Changing a nanobody against an addiction module antidote protein

The target is an addiction module antidote protein, with this sequence: MNKFKELLQEKGYTAYRLNKEHGIPTNTVNDLCNGKTAFSKIRVETALKLSQSLGMTIEEIYLYLYE

The starting binder is a nanobody, numbered sequentially along its chain: QVQLVESGGGLVQAGGSLRLSCAASGRGFRHYSVGWFRQAPGKEREIVGAIRSSTGSTYYADSVRGRVTISRDYAQNTVYLQMNSLKPEDTAVYYCAAFLGGLYSALLSESSYTYWGQGTQVTVSS

In silico complex, binder last:
């Protein structure tokens, strides 16, 4: 399982929920979950929204995904 | 995905010391903040202290400040609660708990913690 998808499951989020609650485009989240887009390549604005949604700093997310 | 097991509880006389351990299994424990909570008979569960994943900085509740220390051994995937100058009021079941991330506001909220140990009894006799 993709580590980004694992992170979302750990936090109780789906692409749908992230869109509804935090305004993150569904296809952006799906592309991260299936590996089409790397977290390291997304816009800083999107990373910030993910940070706020997941209750983790951008650095914490990065280290979790790439360590 | 993380399993937590507390140990080190027991009976101790007032003024004594005890070290509790929270051993973790599962991937990526170093990314988890860890909190110690306690629940005395007939009382609500309360935070004792916590250690952040990102910085290793610690928080201690006022009721135990100066008497407890939280430390972390990354190699053994274990977090410790050292308790000194124990009082009968410290008698409780002590729980370790963990959540992914390190935001300070999440440290203080019981609802932020995803994984919980089974608890270990600490009894302080007068």

All structures and binding effects here are model predictions, and experiments might show something different.

Q: What happens when the binder takes R27→F in CDR1 and L100→F in CDR3?

A: Predicted binding is reduced. Both changes bring in an aromatic ring, but neither the starting design nor the variant can be placed reliably on the target, so contacts offer no explanation. The starting design remains the parent sequence, the best so far and the one each step builds on.

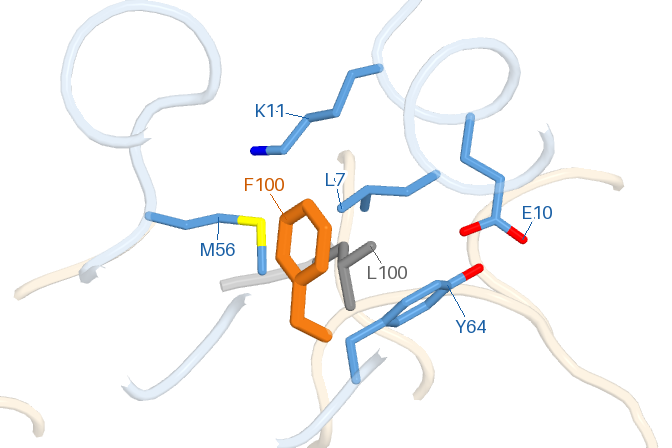
L100→F near target L7, E10, K11, M56 and Y64, with the old side chain in gray, the new one in orange and target residues in blue. Dashes in these pictures mark polar contacts in a single prediction; the text follows the consensus of the predictions, so the two can differ.

Q: How does the binder fare with G101→R and Y115→G, both in CDR3?

A: The pair is expected to hurt and is dropped. A flexible glycine gives way to a long, positive side chain, while a tyrosine loses its side chain altogether. The binding position is still uncertain, so the loss cannot be traced to a contact.

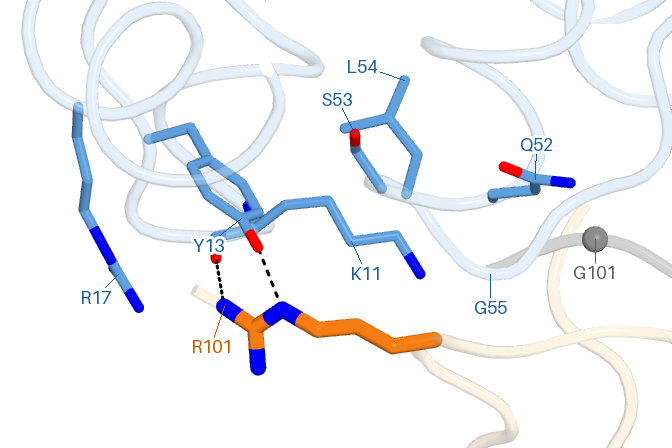
G101→R, with the old binder laid onto the new pose, near target K11, Y13, R17 and Q52 to G55.

Q: What about H31→W in CDR1 together with G102→P in CDR3?

A: Predicted affinity falls, and the parent sequence stays. Tryptophan adds bulk, and proline stiffens the backbone and removes its NH donor. With no dependable model of the complex, it is unclear whether either effect matters.

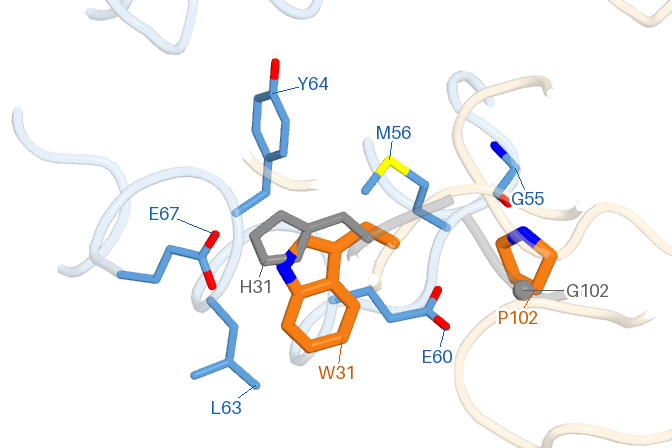
H31→W and G102→P near target G55, M56, E60, L63, Y64 and E67.

Q: What does Y115→R in CDR3 do by itself?

A: Predicted affinity rises, and the change is kept. The nanobody now settles into a defined position, with its R115 forming a salt bridge to E10 on a target helix. Tyrosine is neutral, so pairing a positive charge with this glutamate plausibly helps anchor the loop.

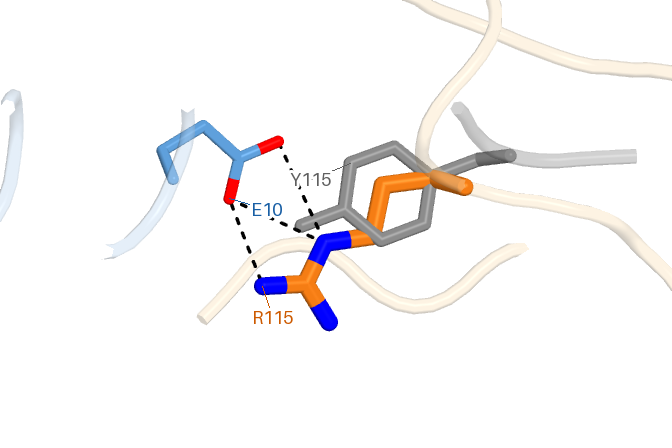
Y115→R beside target E10.

Q: What is the effect of R52→H in CDR2?

A: Predicted binding is reduced, so the binder keeps R52. Histidine is shorter and mostly uncharged, but neither side chain holds a lasting contact with the target here. Direct contacts do not explain the result.

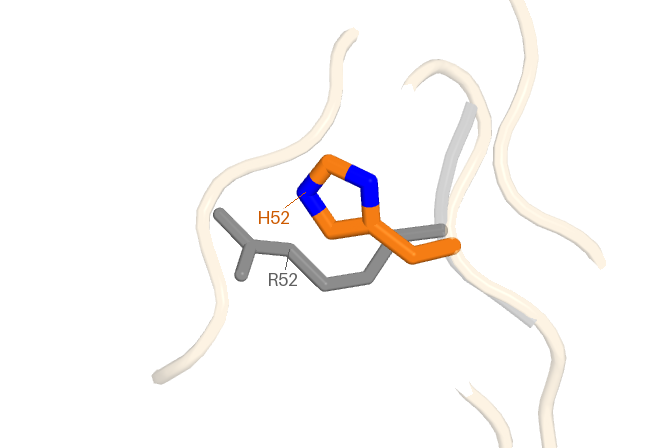
R52→H, with no target residue close enough to be drawn.

Q: What comes of combining S54→R in CDR2 with F99→V in CDR3?

A: Together they are expected to help, and both enter the parent sequence. The binder's S54 only grazed target E60, whereas R54 lies against L63 and forms a salt bridge with E67. Arginine suits such a spot, offering a hydrocarbon stem to the leucine and a charged tip to the glutamate. V99 just brushes target K11, where F99 had no regular partner.

Elsewhere, the binder's R52 gains a salt bridge to E60, and its L103 rests on M56 and makes a backbone-to-backbone hydrogen bond with G55. Its H31 gives up contacts with L63 and E67. R54 is an appealing explanation, but this step cannot divide the credit.

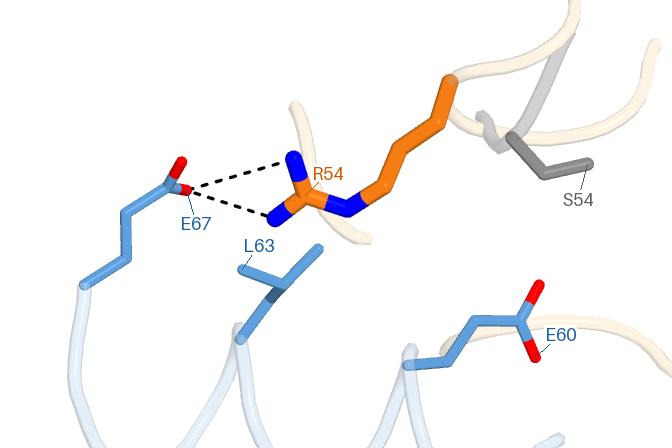
S54→R beside target E60, L63 and E67.

Q: How do Y32→S in CDR1 and R54→H in CDR2 work out?

A: Predicted affinity falls sharply, and both are discarded. The binder's Y32 lay against target E10 and hydrogen bonded to it, while the small serine loses touch. H54 sits against E60 and L63 but lacks the salt bridge to E67.

The binder also loses the contacts of R52 and G102 with E60, and the packing of T114 against E10. Its R27 now meets target Y64 and K3, the latter a like charge. Shortening side chains at separate acidic sites probably unsettles the interface as a whole.

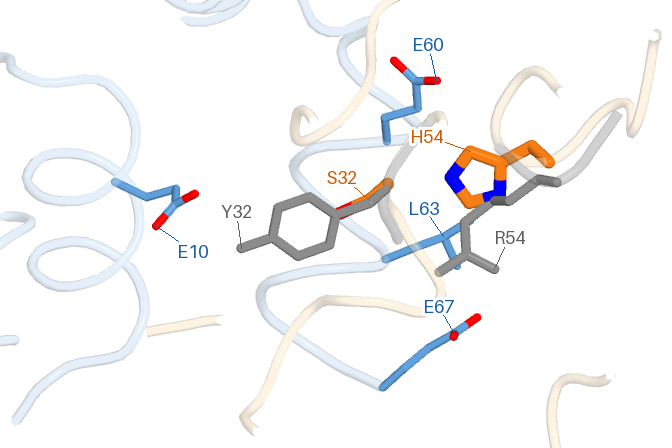
R54→H and Y32→S with target E10, E60, L63 and E67.

Q: What follows from S53→I in CDR2 plus R115→Y in CDR3?

A: Predicted binding is reduced, and the parent sequence is retained. The binder's S53 skimmed target E60, and I53 has no persistent contact. Y115 hydrogen bonds to E10 in place of the salt bridge. Binder L100 gains packing with K11, but Y32 and T114 each lose an interaction with E10, and G102 loses its backbone hydrogen bond to E60. A weaker hold on E10 is a likely cause, though the changes are not separated.

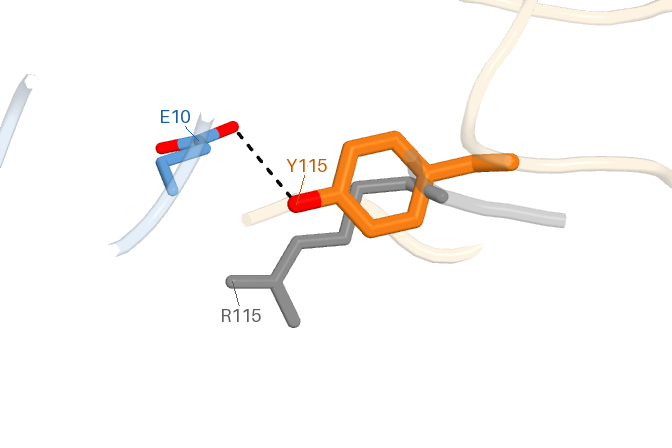
R115→Y beside target E10.

Q: What if CDR2 takes both R52→H and R54→L?

A: This is expected to hurt, so the arginines stay. At binder position 52, the salt bridge to target E60 becomes a hydrogen bond. L54 retains the contact with L63 and also touches E59, but cannot pair with E67. The losses suggest that this acidic patch prefers positive partners to neutral ones.

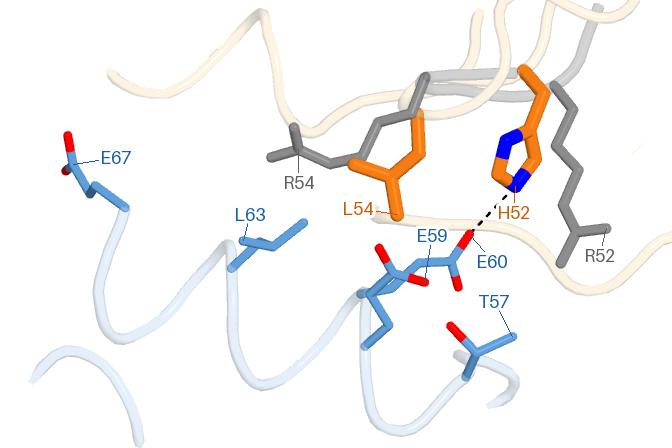
R54→L and R52→H near target T57, E59, E60, L63 and E67.

Q: What does Y32→F in CDR1 do?

A: Predicted affinity falls, and the binder keeps its tyrosine. Phenylalanine still sets a ring against target E10, but without the hydroxyl the hydrogen bond disappears. Because that group is the only difference, this step is good evidence that the bond contributes.

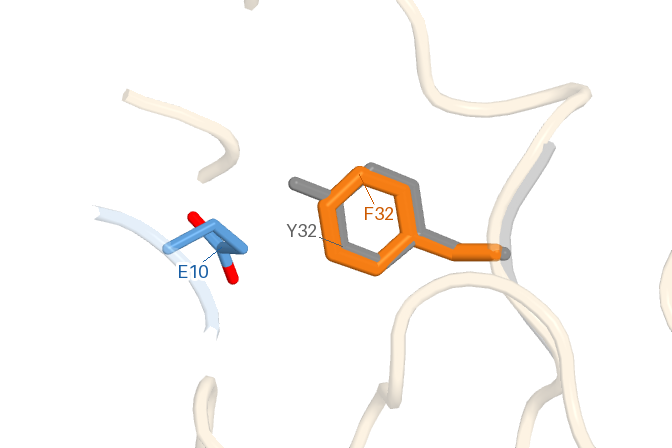
Y32→F beside target E10.

Q: How does R30→H in CDR1 fare alongside S53→I in CDR2?

A: Predicted binding is improved, and both changes are carried forward. The binder's R30 had a salt bridge to target E67, which H30 replaces with a hydrogen bond. I53 gives up serine's faint contact with E60. Binder A106 comes to rest on target G55, while R52 loses its salt bridge to E60.

The design advances despite shedding salt bridges, so charge pairing cannot be the whole story. The loops may fit better overall, but the contacts do not show which change is responsible.

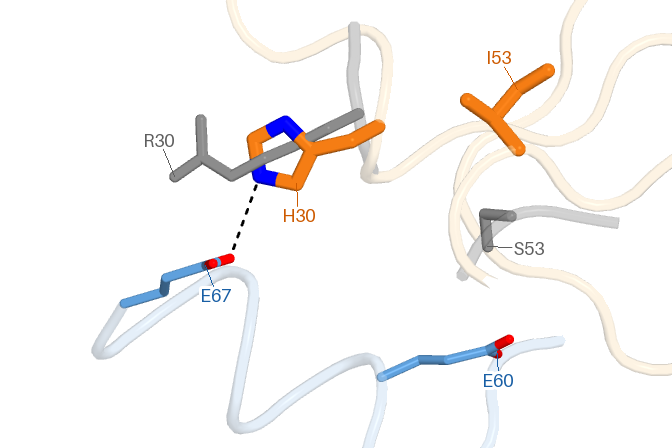
R30→H and S53→I with target E60 and E67.

Q: What happens with Y104→L in CDR3?

A: It is expected to help and joins the parent sequence. Neither residue makes a sustained contact with the target, so the interface gives no direct explanation. An effect on the shape of the loop, next to the binder's L103, is possible.

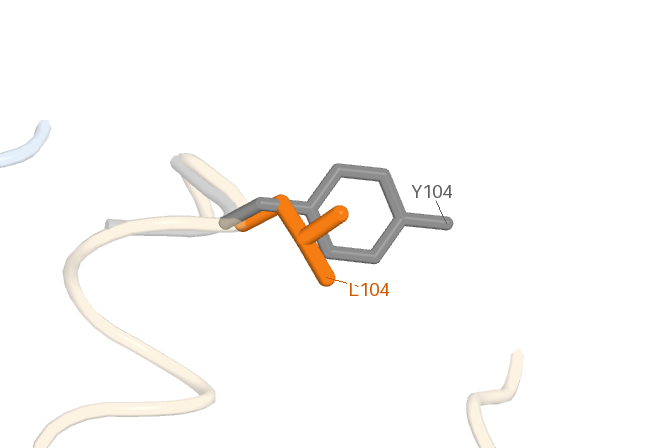
Y104→L, with no target residue near enough to be drawn.

Q: What do L107→I and R115→Y do together in CDR3?

A: Predicted affinity falls, and neither is kept. Binder position 107 stays clear of the target with either side chain. Y115 leans on target E10 without the salt bridge, and neighboring T114 loses its hydrogen bond to that glutamate. This again points toward the charge at 115, although an indirect effect of I107 cannot be excluded.

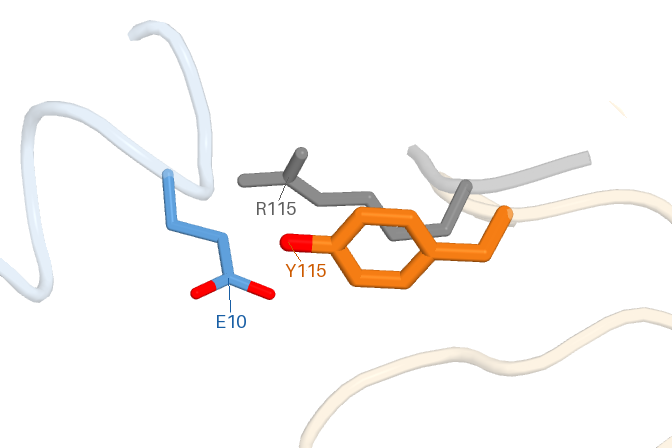
R115→Y next to target E10.

Q: And what if R115→Y in CDR3 comes with I53→S in CDR2?

A: Predicted binding is greatly reduced, leaving the parent sequence as it was. The binder's Y115 touches and hydrogen bonds to target E10, but the salt bridge is gone. S53 grazes E60 again, and R52 regains its salt bridge there. Meanwhile, binder L103 loses its packing with M56 and T57, and A106 leaves G55. The restored charge pair evidently does not make up for these losses, which suggests that a close fit to this target loop matters.

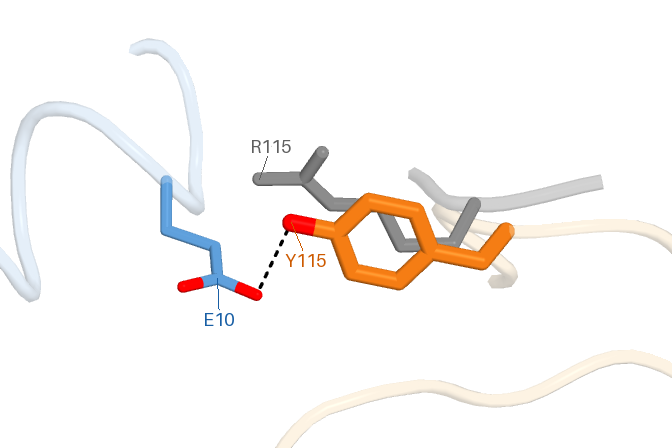
R115→Y with target E10.

Q: What is the result of L100→H in CDR3?

A: The change is expected to hurt and is set aside. The binder's L100 nestles against target E10, M56 and Y64, and its backbone hydrogen bonds to K11. H100 keeps the backbone bond and the contacts with M56 and Y64, touches L7 and hydrogen bonds to E10. However, binder Y32 loses its hydrogen bond to E10 and R115 loses its salt bridge. Histidine may compete with those partners while suiting the largely nonpolar surroundings less well.

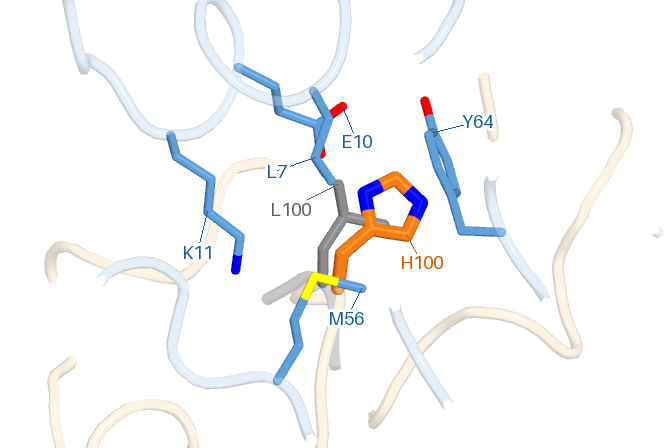
L100→H among target L7, E10, K11, M56 and Y64.

Q: How about L100→Q at the same CDR3 position?

A: Predicted affinity drops steeply, and leucine stays. Where L100 fitted against target E10, M56 and Y64, the glutamine variant can no longer be docked with any certainty. Glutamine is similar in size but has a polar amide, so together with the histidine result this suggests a need for a nonpolar side chain.

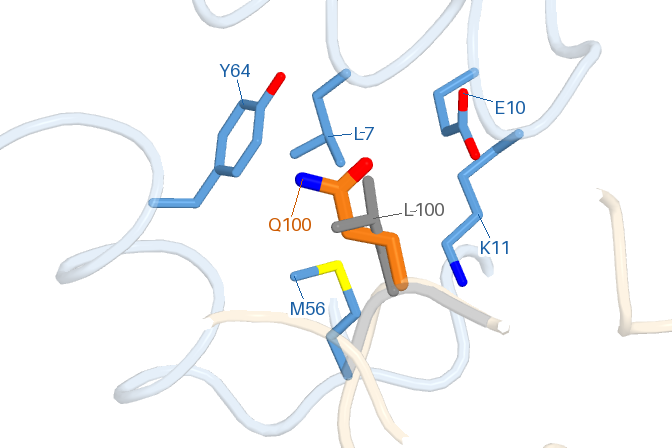
L100→Q, with the variant laid onto the earlier design's pose, among target L7, E10, K11, M56 and Y64.

The best design overall is the one produced by the Y104→L step. It carries R30→H, S53→I, S54→R, F99→V, Y104→L and Y115→R. Its predicted binding is far better than that of the start, and its interface is modelled with confidence.

Its sequence is: QVQLVESGGGLVQAGGSLRLSCAASGRGFHHYSVGWFRQAPGKEREIVGAIRIRTGSTYYADSVRGRVTISRDYAQNTVYLQMNSLKPEDTAVYYCAAVLGGLLSALLSESSYTRWGQGTQVTVSS

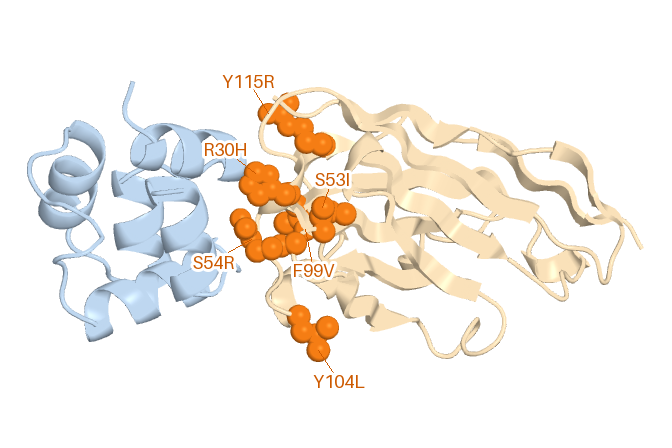
The whole final complex, with the target in pale blue, the binder in pale orange and the side chains that differ from the start as orange spheres.

The predictions favor a binder that surrounds target E10, with a positive arginine at 115 and hydrogen bonds from Y32 and T114. Next to these, they favor leucine at binder position 100, set against target M56 and Y64, with its backbone bonded to K11. Binder H31 also rests on Y64.

Along the target's G55 to T57 loop, the modelled fit relies on nonpolar L103 and small A106, supported by backbone hydrogen bonds from L103 to G55 and from G102 to E60. At target L63 and E67, the predictions favor a long, positive side chain at binder position 54, with H30 offering E67 a hydrogen bond. I53, V99 and L104 belong to the best design, though their roles are unclear.

The changes to avoid, by these predictions, are a polar side chain at binder position 100, loss of the hydroxyl at 32 and histidine at 52. Designs that gave up arginine at 54 or 115 also did worse, though always alongside another change. An extra salt bridge is not expected to be enough when it comes with a poorer fit elsewhere.